# Side-chain replacements in a nanobody against a STAS domain protein

The target is a STAS domain-containing protein from Couchioplanes caeruleus.

Target sequence: MTWSRDGGLLTVFLAGDLDGGVSTALHARLYDLLTADPADKIVLDLAGVPFCDASGARVLTAAHHLATSRGADCRARRAQPSVAWLLRLTHAAHLLALDD

Starting nanobody (the binder), numbered sequentially like the target: QVQLQESGGGLVQAGGSLRLSCAASGNTFGIKIMGWYRQAPGKEREFVAGIHGSSTYYADSVKGRFTISRDNAKNTVYLQMNSLKPEDTAVYYCAAIDLLREKTYWGQGTQVTVSS

Predicted complex (target, then binder):
């Protein structure tokens, strides 16, 4: 996970498989990042993510919930088509605004 | 707790066909999504096709040539591969996503080689 900040915009670049092997550690890192440096808009960039299962989807939706509970706009972008399809099947795509 | 066994790979001439099978055994109750991925030497693993109930999804590179199907009674997913190209050469992996356990199971892979 890497990130960049430009004013009120925080962009988080995720890479690798988002599955049960990384979900706990990734959740903790996202929590620390989103709470330590509040932003108005958060973008979860998924271009580097070739696979995401239900465990990965839960981490992404938890990050979205945390951000919106603190008044930020949070969305995902650049999901590979197969990942977007899986996120739709787990009902995460609507929350992450991937169909926009 | 779930085991996946791929079969049906082999060597085939360009333009030919193969049918891959992936049989799931063990505690398969929560497995709702199954699919195929492939990895060629020196390349990243890529998605090929997936199935969830009646919903199917295909990578653009295989649309119209490959068909995924599932026999729930046998806990088996199939990939019918037609009009094969040398670019389809890869190890093909079956994946099964258990929504109840939030876990993905992977097969050990079956080699598909398409000669020109």
């Amino acid at each position: 996970m890497t990130w960049s900040r430009d004013g009120g915009l925080l962009t988080v670049f995720l890479a690798g498989d988002l599955d049960g092997g990384v979900s706990t550690a990734l959740h903790a890192r996202l929590y620390d990042l989103l709470t330590a440096d509040p932003a108005d808009k958060i973008v979860l960039d998924l271009a580097g993510v070739p696979f995401c299962d239900a465990s990965g989807a839960r981490v992404l939706t938890a990050a979205h919930h945390l951000a919106t509970s603190r008044g930020a706009d949070c969305r995902a972008r650049r999901a590979q088509p197969s990942v977007a399809w899986l996120l739709r099947l787990t009902h995460a795509a609507h929350l992450l605004a991937l169909d926009d | 707790q779930v085991q996946l066994q791929e079969s049906g790979g082999g060597l085939v001439q360009a333009g030919g066909s193969l049918r891959l099978s992936c049989a799931a055994s063990g505690n398969t109750f929560g497995i709702k999504i199954m699919g195929w991925y492939r990895q060629a030497p020196g390349k990243e693993r890529e998605f090929v096709a997936g199935i969830h109930g009646s919903s199917t999804y295909y990578a653009d590179s295989v649309k119209g040539r490959f068909t995924i199907s599932r026999d729930n009674a046998k806990n088996t997913v199939y990939l019918q591969m037609n009009s094969l190209k040398p670019e389809d050469t890869a190890v093909y992996y079956c994946a099964a996503i258990d929504l109840l356990r939030e876990k993905t199971y992977w097969g050990q892979g079956t080699q598909v080689t398409v000669s020109s």

All structures and outcomes described here are unverified computational predictions, not measurements.

## 1. I51V/S55D

The I51V/S55D form of the binder was predicted to grip the target more tightly than the starting design. Both positions lie in CDR2 and originally only grazed the target's W85. V51 stayed peripheral, but D55 formed a hydrogen bond to W85, whose indole NH is a natural partner for a carboxylate. That bond may explain the gain, although neither replacement was tested alone. This variant became the current lead.

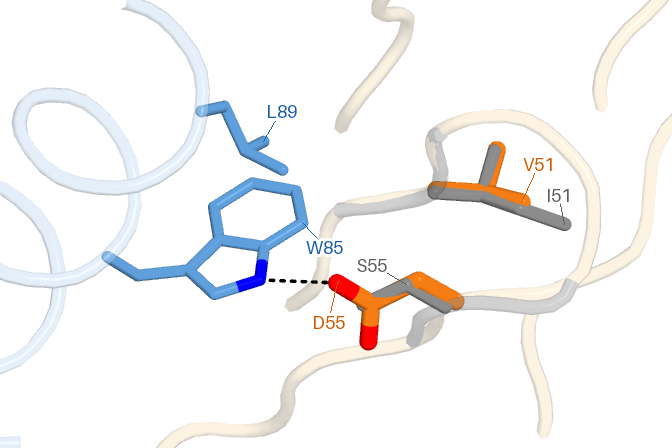
Binder replacements S55D and I51V near target W85 and L89, with old side chains gray, new ones orange and target residues blue. In every panel, a dashed line is a polar contact in that particular model; the text goes by what most predictions agree on, which may be fewer bonds.

## 2. G50T/Y57H

On this prediction, G50T/Y57H would make binding much weaker than in the current lead. In CDR2, G50 had hardly reached the target's W85, while Y57 had rested against P81 and W85. The variant had no reliable pose, so its contacts could not be read. Histidine offers less nonpolar surface than tyrosine, and threonine needs more room than glycine, so either could have been responsible.

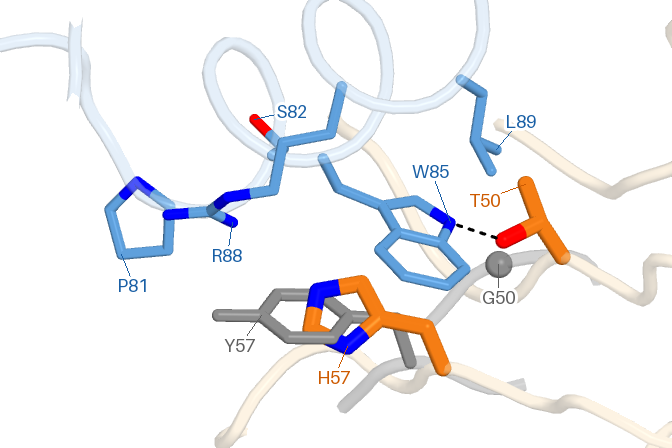
Y57H and G50T beside target P81, S82, W85, R88 and L89.

## 3. I97L/L99I/E102N

When I97L/L99I/E102N was introduced into CDR3, the prediction was far looser binding, with no dependable placement on the target. In the lead, I97 had packed against target F51 and L86, L99 had skimmed A54 and T90, and E102 had formed a salt bridge with R58. Neutral asparagine cannot keep that charge pairing, though the altered branching at 97 and 99 may also have mattered.

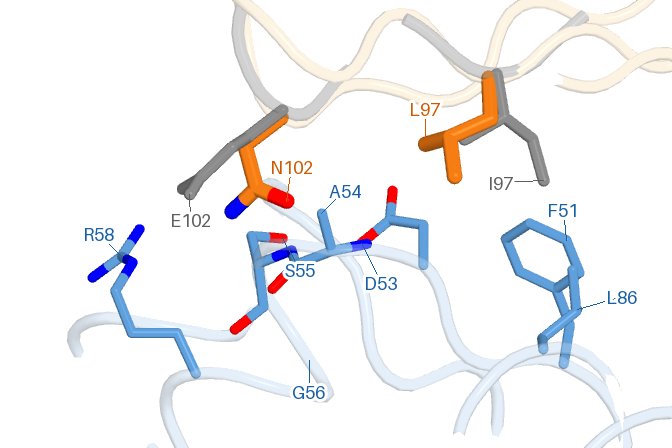
E102N and I97L, overlaid on the lead's pose, with target F51, D53, A54, S55, G56, R58 and L86.

## 4. V51P/Y57I/K103R

Carrying V51P/Y57I/K103R, the binder was predicted to be much weaker than the current lead, and its position on the target was uncertain. V51 and CDR3's K103 had only brushed target W85 and D53, respectively. Proline removes a backbone NH and might have distorted CDR2, while isoleucine gave up the ring that Y57 had laid against P81 and W85.

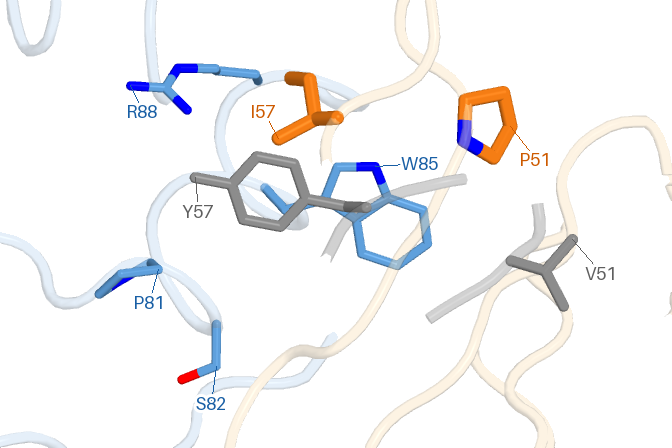
Y57I and V51P near target P81, S82, W85 and R88.

## 5. Y57V/I97V/L99I

Binding-wise, the Y57V/I97V/L99I variant was predicted to be badly impaired. V57 kept contact with target W85 but lost P81, and V97 only grazed F51 and D53 where isoleucine had packed against F51 and L86. Closer contact between I99 and target A54, and between binder H52 and W85, did not compensate. Shortening both side chains probably left the hydrophobic surface poorly covered.

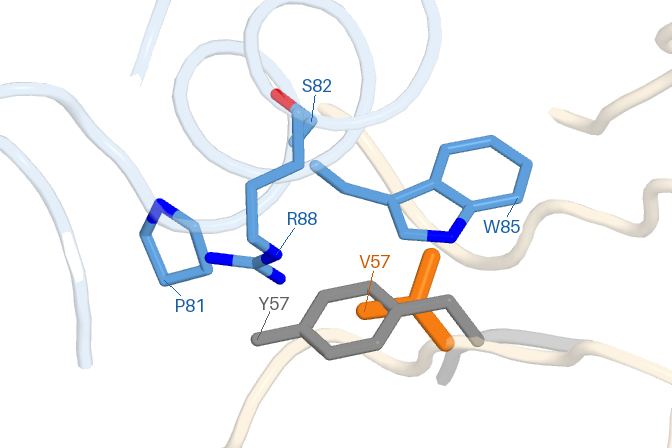
Y57V beside target P81, S82, W85 and R88.

## 6. G50F/D55S

The G50F/D55S form was predicted to grip the target less tightly than the current lead. F50 reached target W85 and L86, and binder H52 settled against W85. However, the serine at binder position 55 lost the hydrogen bond to W85, and CDR1's I33 slipped off the same ring. The added bulk may have rearranged the packing around W85 more than it enlarged it.

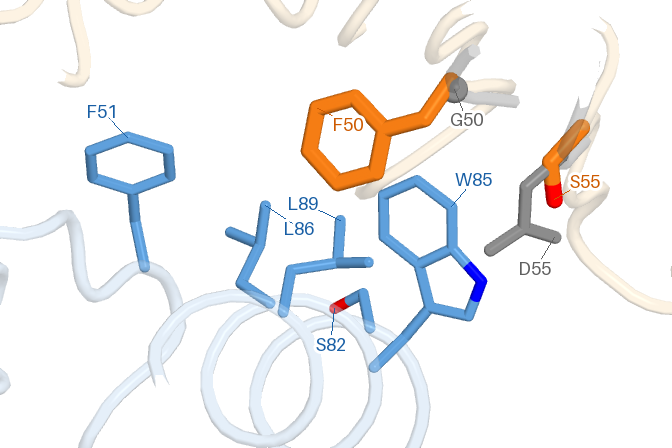
G50F and D55S with target F51, S82, W85, L86 and L89.

## 7. I33K/V51I/Y57R

On this prediction, I33K/V51I/Y57R would make binding far weaker, and no trustworthy pose emerged. V51I merely restored a starting residue. The other replacements brought positive charges to positions that had covered nonpolar target residues: W85, L86 and L89 for I33, and P81 and W85 for Y57. Burying a charge without a partner is costly, which could account for the result.

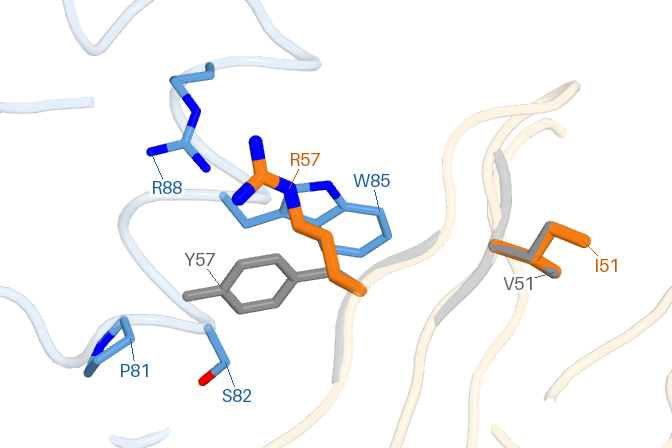
Y57R and V51I, superimposed on the lead's pose, near target P81, S82, W85 and R88.

## 8. Y57L/I97Y

Introducing Y57L/I97Y gave much looser predicted binding. L57 stayed on target W85 and exchanged P81 for S82, while binder H52 also packed against W85. Y97 lay against D53 and gave up the isoleucine's contacts with F51 and L86. Tyrosine may have been too large for that hydrophobic niche, though the variant did not separate its effect from that of L57.

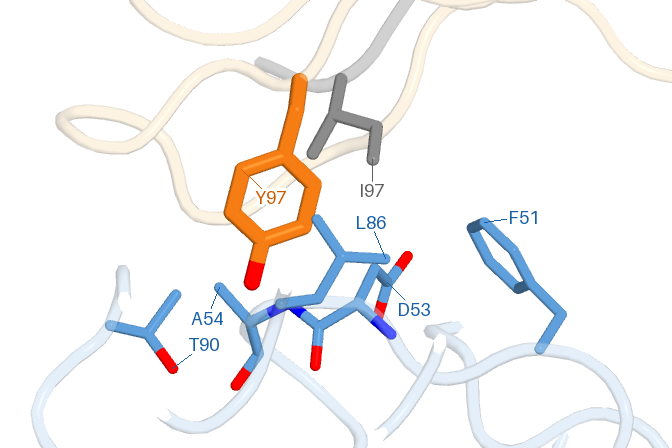
I97Y among target F51, D53, A54, L86 and T90.

## 9. L99F

Carrying L99F, the binder was expected to bind about as well as the current lead. The larger ring turned glancing contacts with target A54 and T90 into real packing, and binder H52 and E102 gained packing against W85 and R58, respectively. These additions brought no clear predicted benefit, so the lead kept L99.

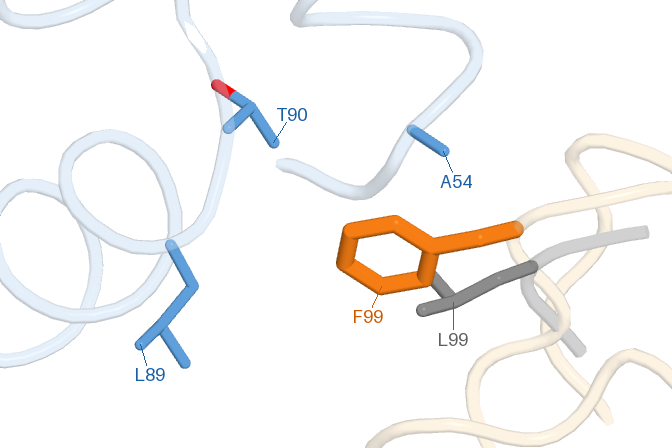
L99F next to target A54, L89 and T90.

## 10. I97V/K103H

Binding-wise, the I97V/K103H variant was severely impaired in the prediction and could not be placed with confidence. K103 had made little contact with target D53, whereas I97 had packed against F51 and L86. Valine is one carbon shorter and had lost that packing in variant 5, making it a plausible cause. Removing a positive charge near D53 could also have contributed.

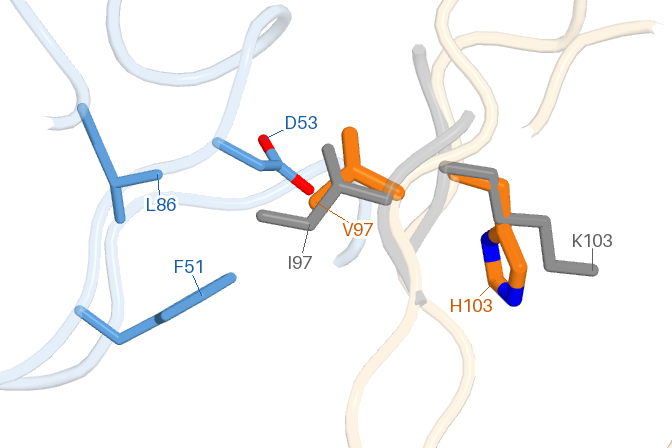
I97V and K103H, laid over the lead's pose, with target F51, D53 and L86.

## 11. T104S

The T104S form was predicted to grip the target more tightly. In CDR3, T104 had packed against target F51 and hydrogen-bonded to D53. Serine kept both interactions and also packed against D53, as did binder I97. Dropping the methyl group while keeping the hydroxyl apparently let the loop sit closer to the aspartate. This variant became the current lead.

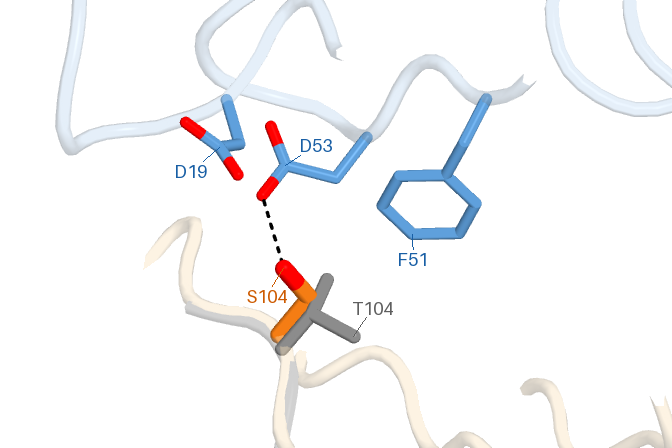
T104S beside target D19, F51 and D53.

## 12. G50Y/K103R

On this prediction, G50Y/K103R would make binding much weaker than in the current lead. Neither original residue had done more than brush the target, G50 at W85 and K103 at D53, and the variant had no reliable pose to explain the drop. One possibility is that a ring at position 50 was crowded while Y57 also occupied the surface of W85.

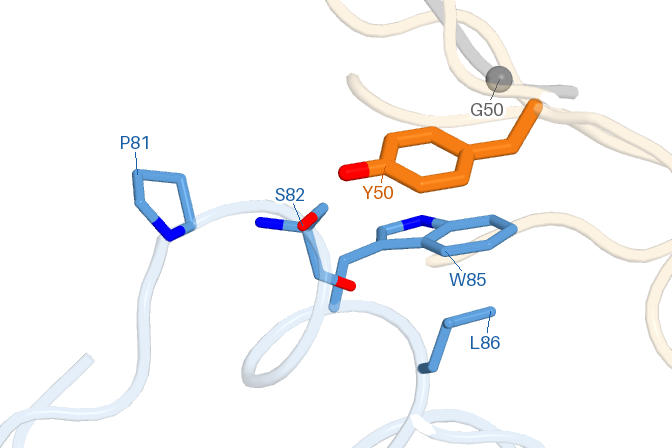
G50Y near target P81, S82, W85 and L86.

## 13. Y57R/E102P/S104T

With Y57R/E102P/S104T introduced, the model showed far looser binding and no convincing pose. Arginine replaced the ring lying on target P81 and W85, and threonine undid the preceding gain beside D53. Proline removed the charge that E102 had paired with R58 and would also constrain the CDR3 backbone. Any of these could have contributed.

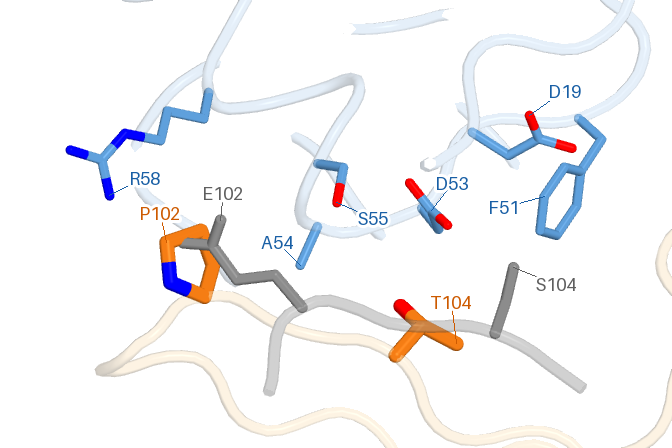
E102P and S104T with target D19, F51, D53, A54, S55 and R58.

## 14. L99F

Carrying L99F, this time alongside S104, the binder was predicted to be weaker than the current lead. As in variant 9, F99 packed against target A54 and T90, and binder H52 gained contact with W85. The contacts did not explain the decline, a reminder that touching more of the target need not improve a design.

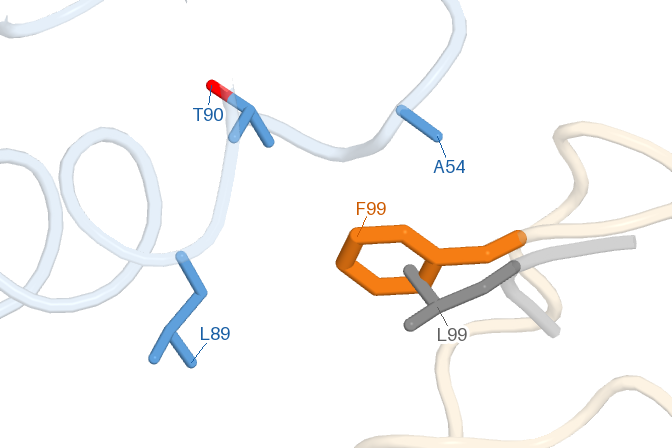
L99F beside target A54, L89 and T90.

## 15. G50Y/Y57L/L99F

Binding-wise, the G50Y/Y57L/L99F variant was predicted to be improved. Y50 packed against target S82 and W85, while L57 kept W85 and released P81. F99 now reached L86 and L89 as well as A54 and T90. Elsewhere in the binder, framework Y37 gained a hydrogen bond to the backbone of target P50, H52 packed against W85, and D55 lost its hydrogen bond to W85 while staying in contact.

Each replacement had appeared earlier in a variant that did not advance, so they probably depended on one another. The smaller L57 may have made room for Y50, letting F99 settle further onto the target's leucines. All three were carried forward in the new lead.

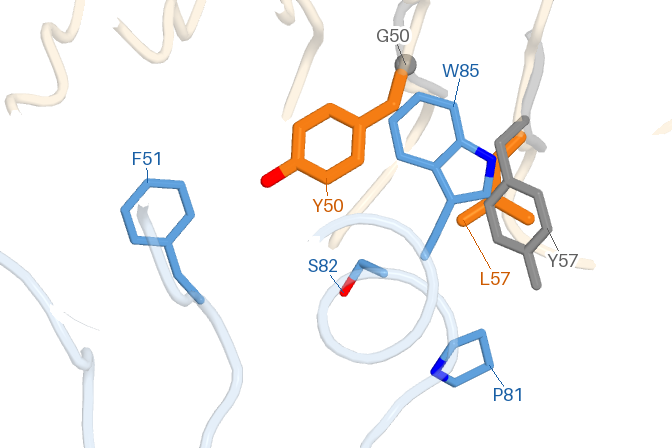
Y57L and G50Y with target F51, P81, S82 and W85.

## 16. Y50T/D55K

The Y50T/D55K form was predicted to grip the target less tightly than the current lead. T50 kept target W85 but lost S82, and K55 hardly touched the W85 ring on which D55 had rested. Binder Y37 also lost its hydrogen bond to P50, and F99 left L86. These distant losses suggested that the CDR2 changes had shifted the whole binder.

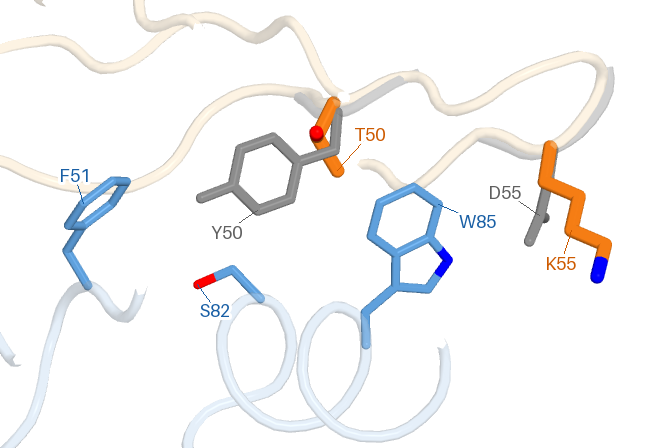
Y50T and D55K near target F51, S82 and W85.

## 17. F99H

On this prediction, F99H would make binding far weaker. Histidine held on to target A54 but lost the packing that phenylalanine had made with L86, L89 and T90. Because it was the only replacement, the result pointed directly to position 99. A smaller, polar ring was probably a poor match for this largely hydrophobic patch.

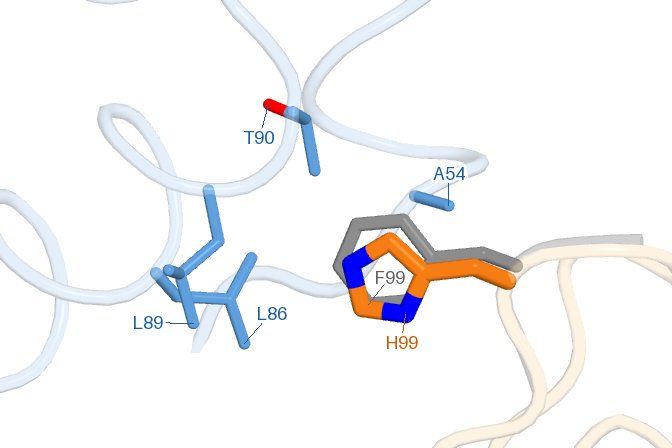
F99H among target A54, L86, L89 and T90.

## 18. T56S

When T56S was introduced, predicted binding held roughly steady. Threonine and serine at this CDR2 position both only skimmed target W85, so the missing methyl group had probably contributed little. The lead retained T56.

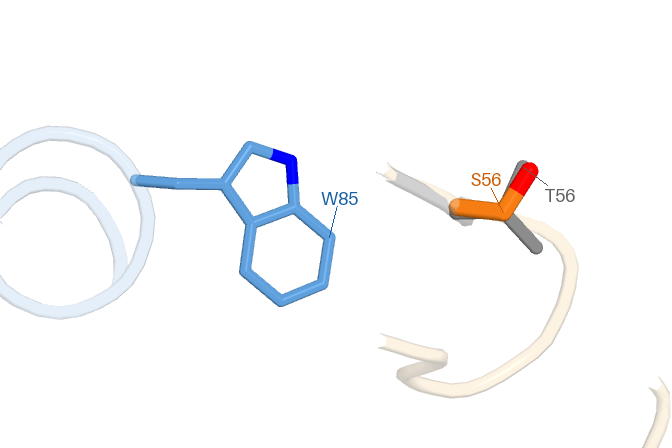
T56S next to target W85.

## 19. K32R/I33V/S104F

Carrying K32R/I33V/S104F, the binder was predicted to be much weaker than the current lead. In CDR1, R32 stayed as marginal to target L89 as lysine had been, and V33 kept W85 and L86 but lost L89. F104 still touched F51 and D53, but the side-chain and backbone hydrogen bonds to D53 disappeared. Binder I97 lost F51 and D53, and Y37 lost its bond to P50, although Y50 gained L86. A bulky ring at 104 may have pushed CDR3 away, with the shorter V33 possibly adding to the loss.

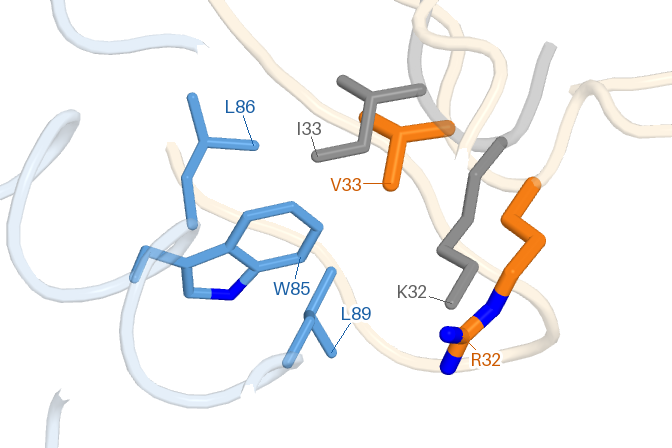
I33V and K32R beside target W85, L86 and L89.

## What the predictions favor

The best design was variant 15, which carried G50Y/I51V/S55D/Y57L/L99F/T104S relative to the start. Its predicted binding was far better than the starting design's, and its interface was modelled with confidence.

Final sequence: QVQLQESGGGLVQAGGSLRLSCAASGNTFGIKIMGWYRQAPGKEREFVAYVHGSDTLYADSVKGRFTISRDNAKNTVYLQMNSLKPEDTAVYYCAAIDFLREKSYWGQGTQVTVSS

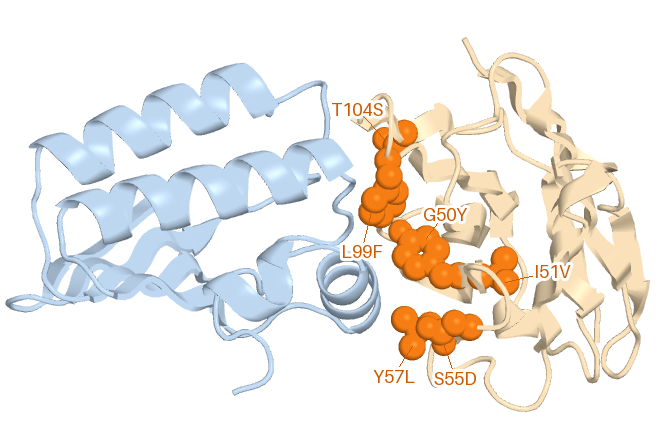
The final complex, with the target pale blue, the binder pale orange and side chains that differ from the start shown as orange spheres.

The predictions favor broad, mostly nonpolar coverage of the target's helical W85, L86 and L89. Binder I33 spanned this patch, Y50, H52, D55 and L57 gathered around W85, and framework F47 met the nearby S82. A hydrophobic ring at 99 extended the coverage to A54 and T90, but F99 and Y50 appeared in an improved design only together and with L57.

At the target's F51 and D53 loop, the predictions favor isoleucine at binder position 97 and a small hydrogen-bonding serine at 104, with framework Y37 and W106 against F51. They also favor keeping the salt bridges from binder E102 to target R58 and from binder R45 to target D17, although the latter was never varied.

Histidine at 99 and the extra methyl of threonine at 104 were disfavored in isolation. Other warnings came only from combined replacements: positive charges at 33 or 57, any departure from I97, loss of the acid at 102, a bulky residue at 104, and a ring at 50 while Y57 remained.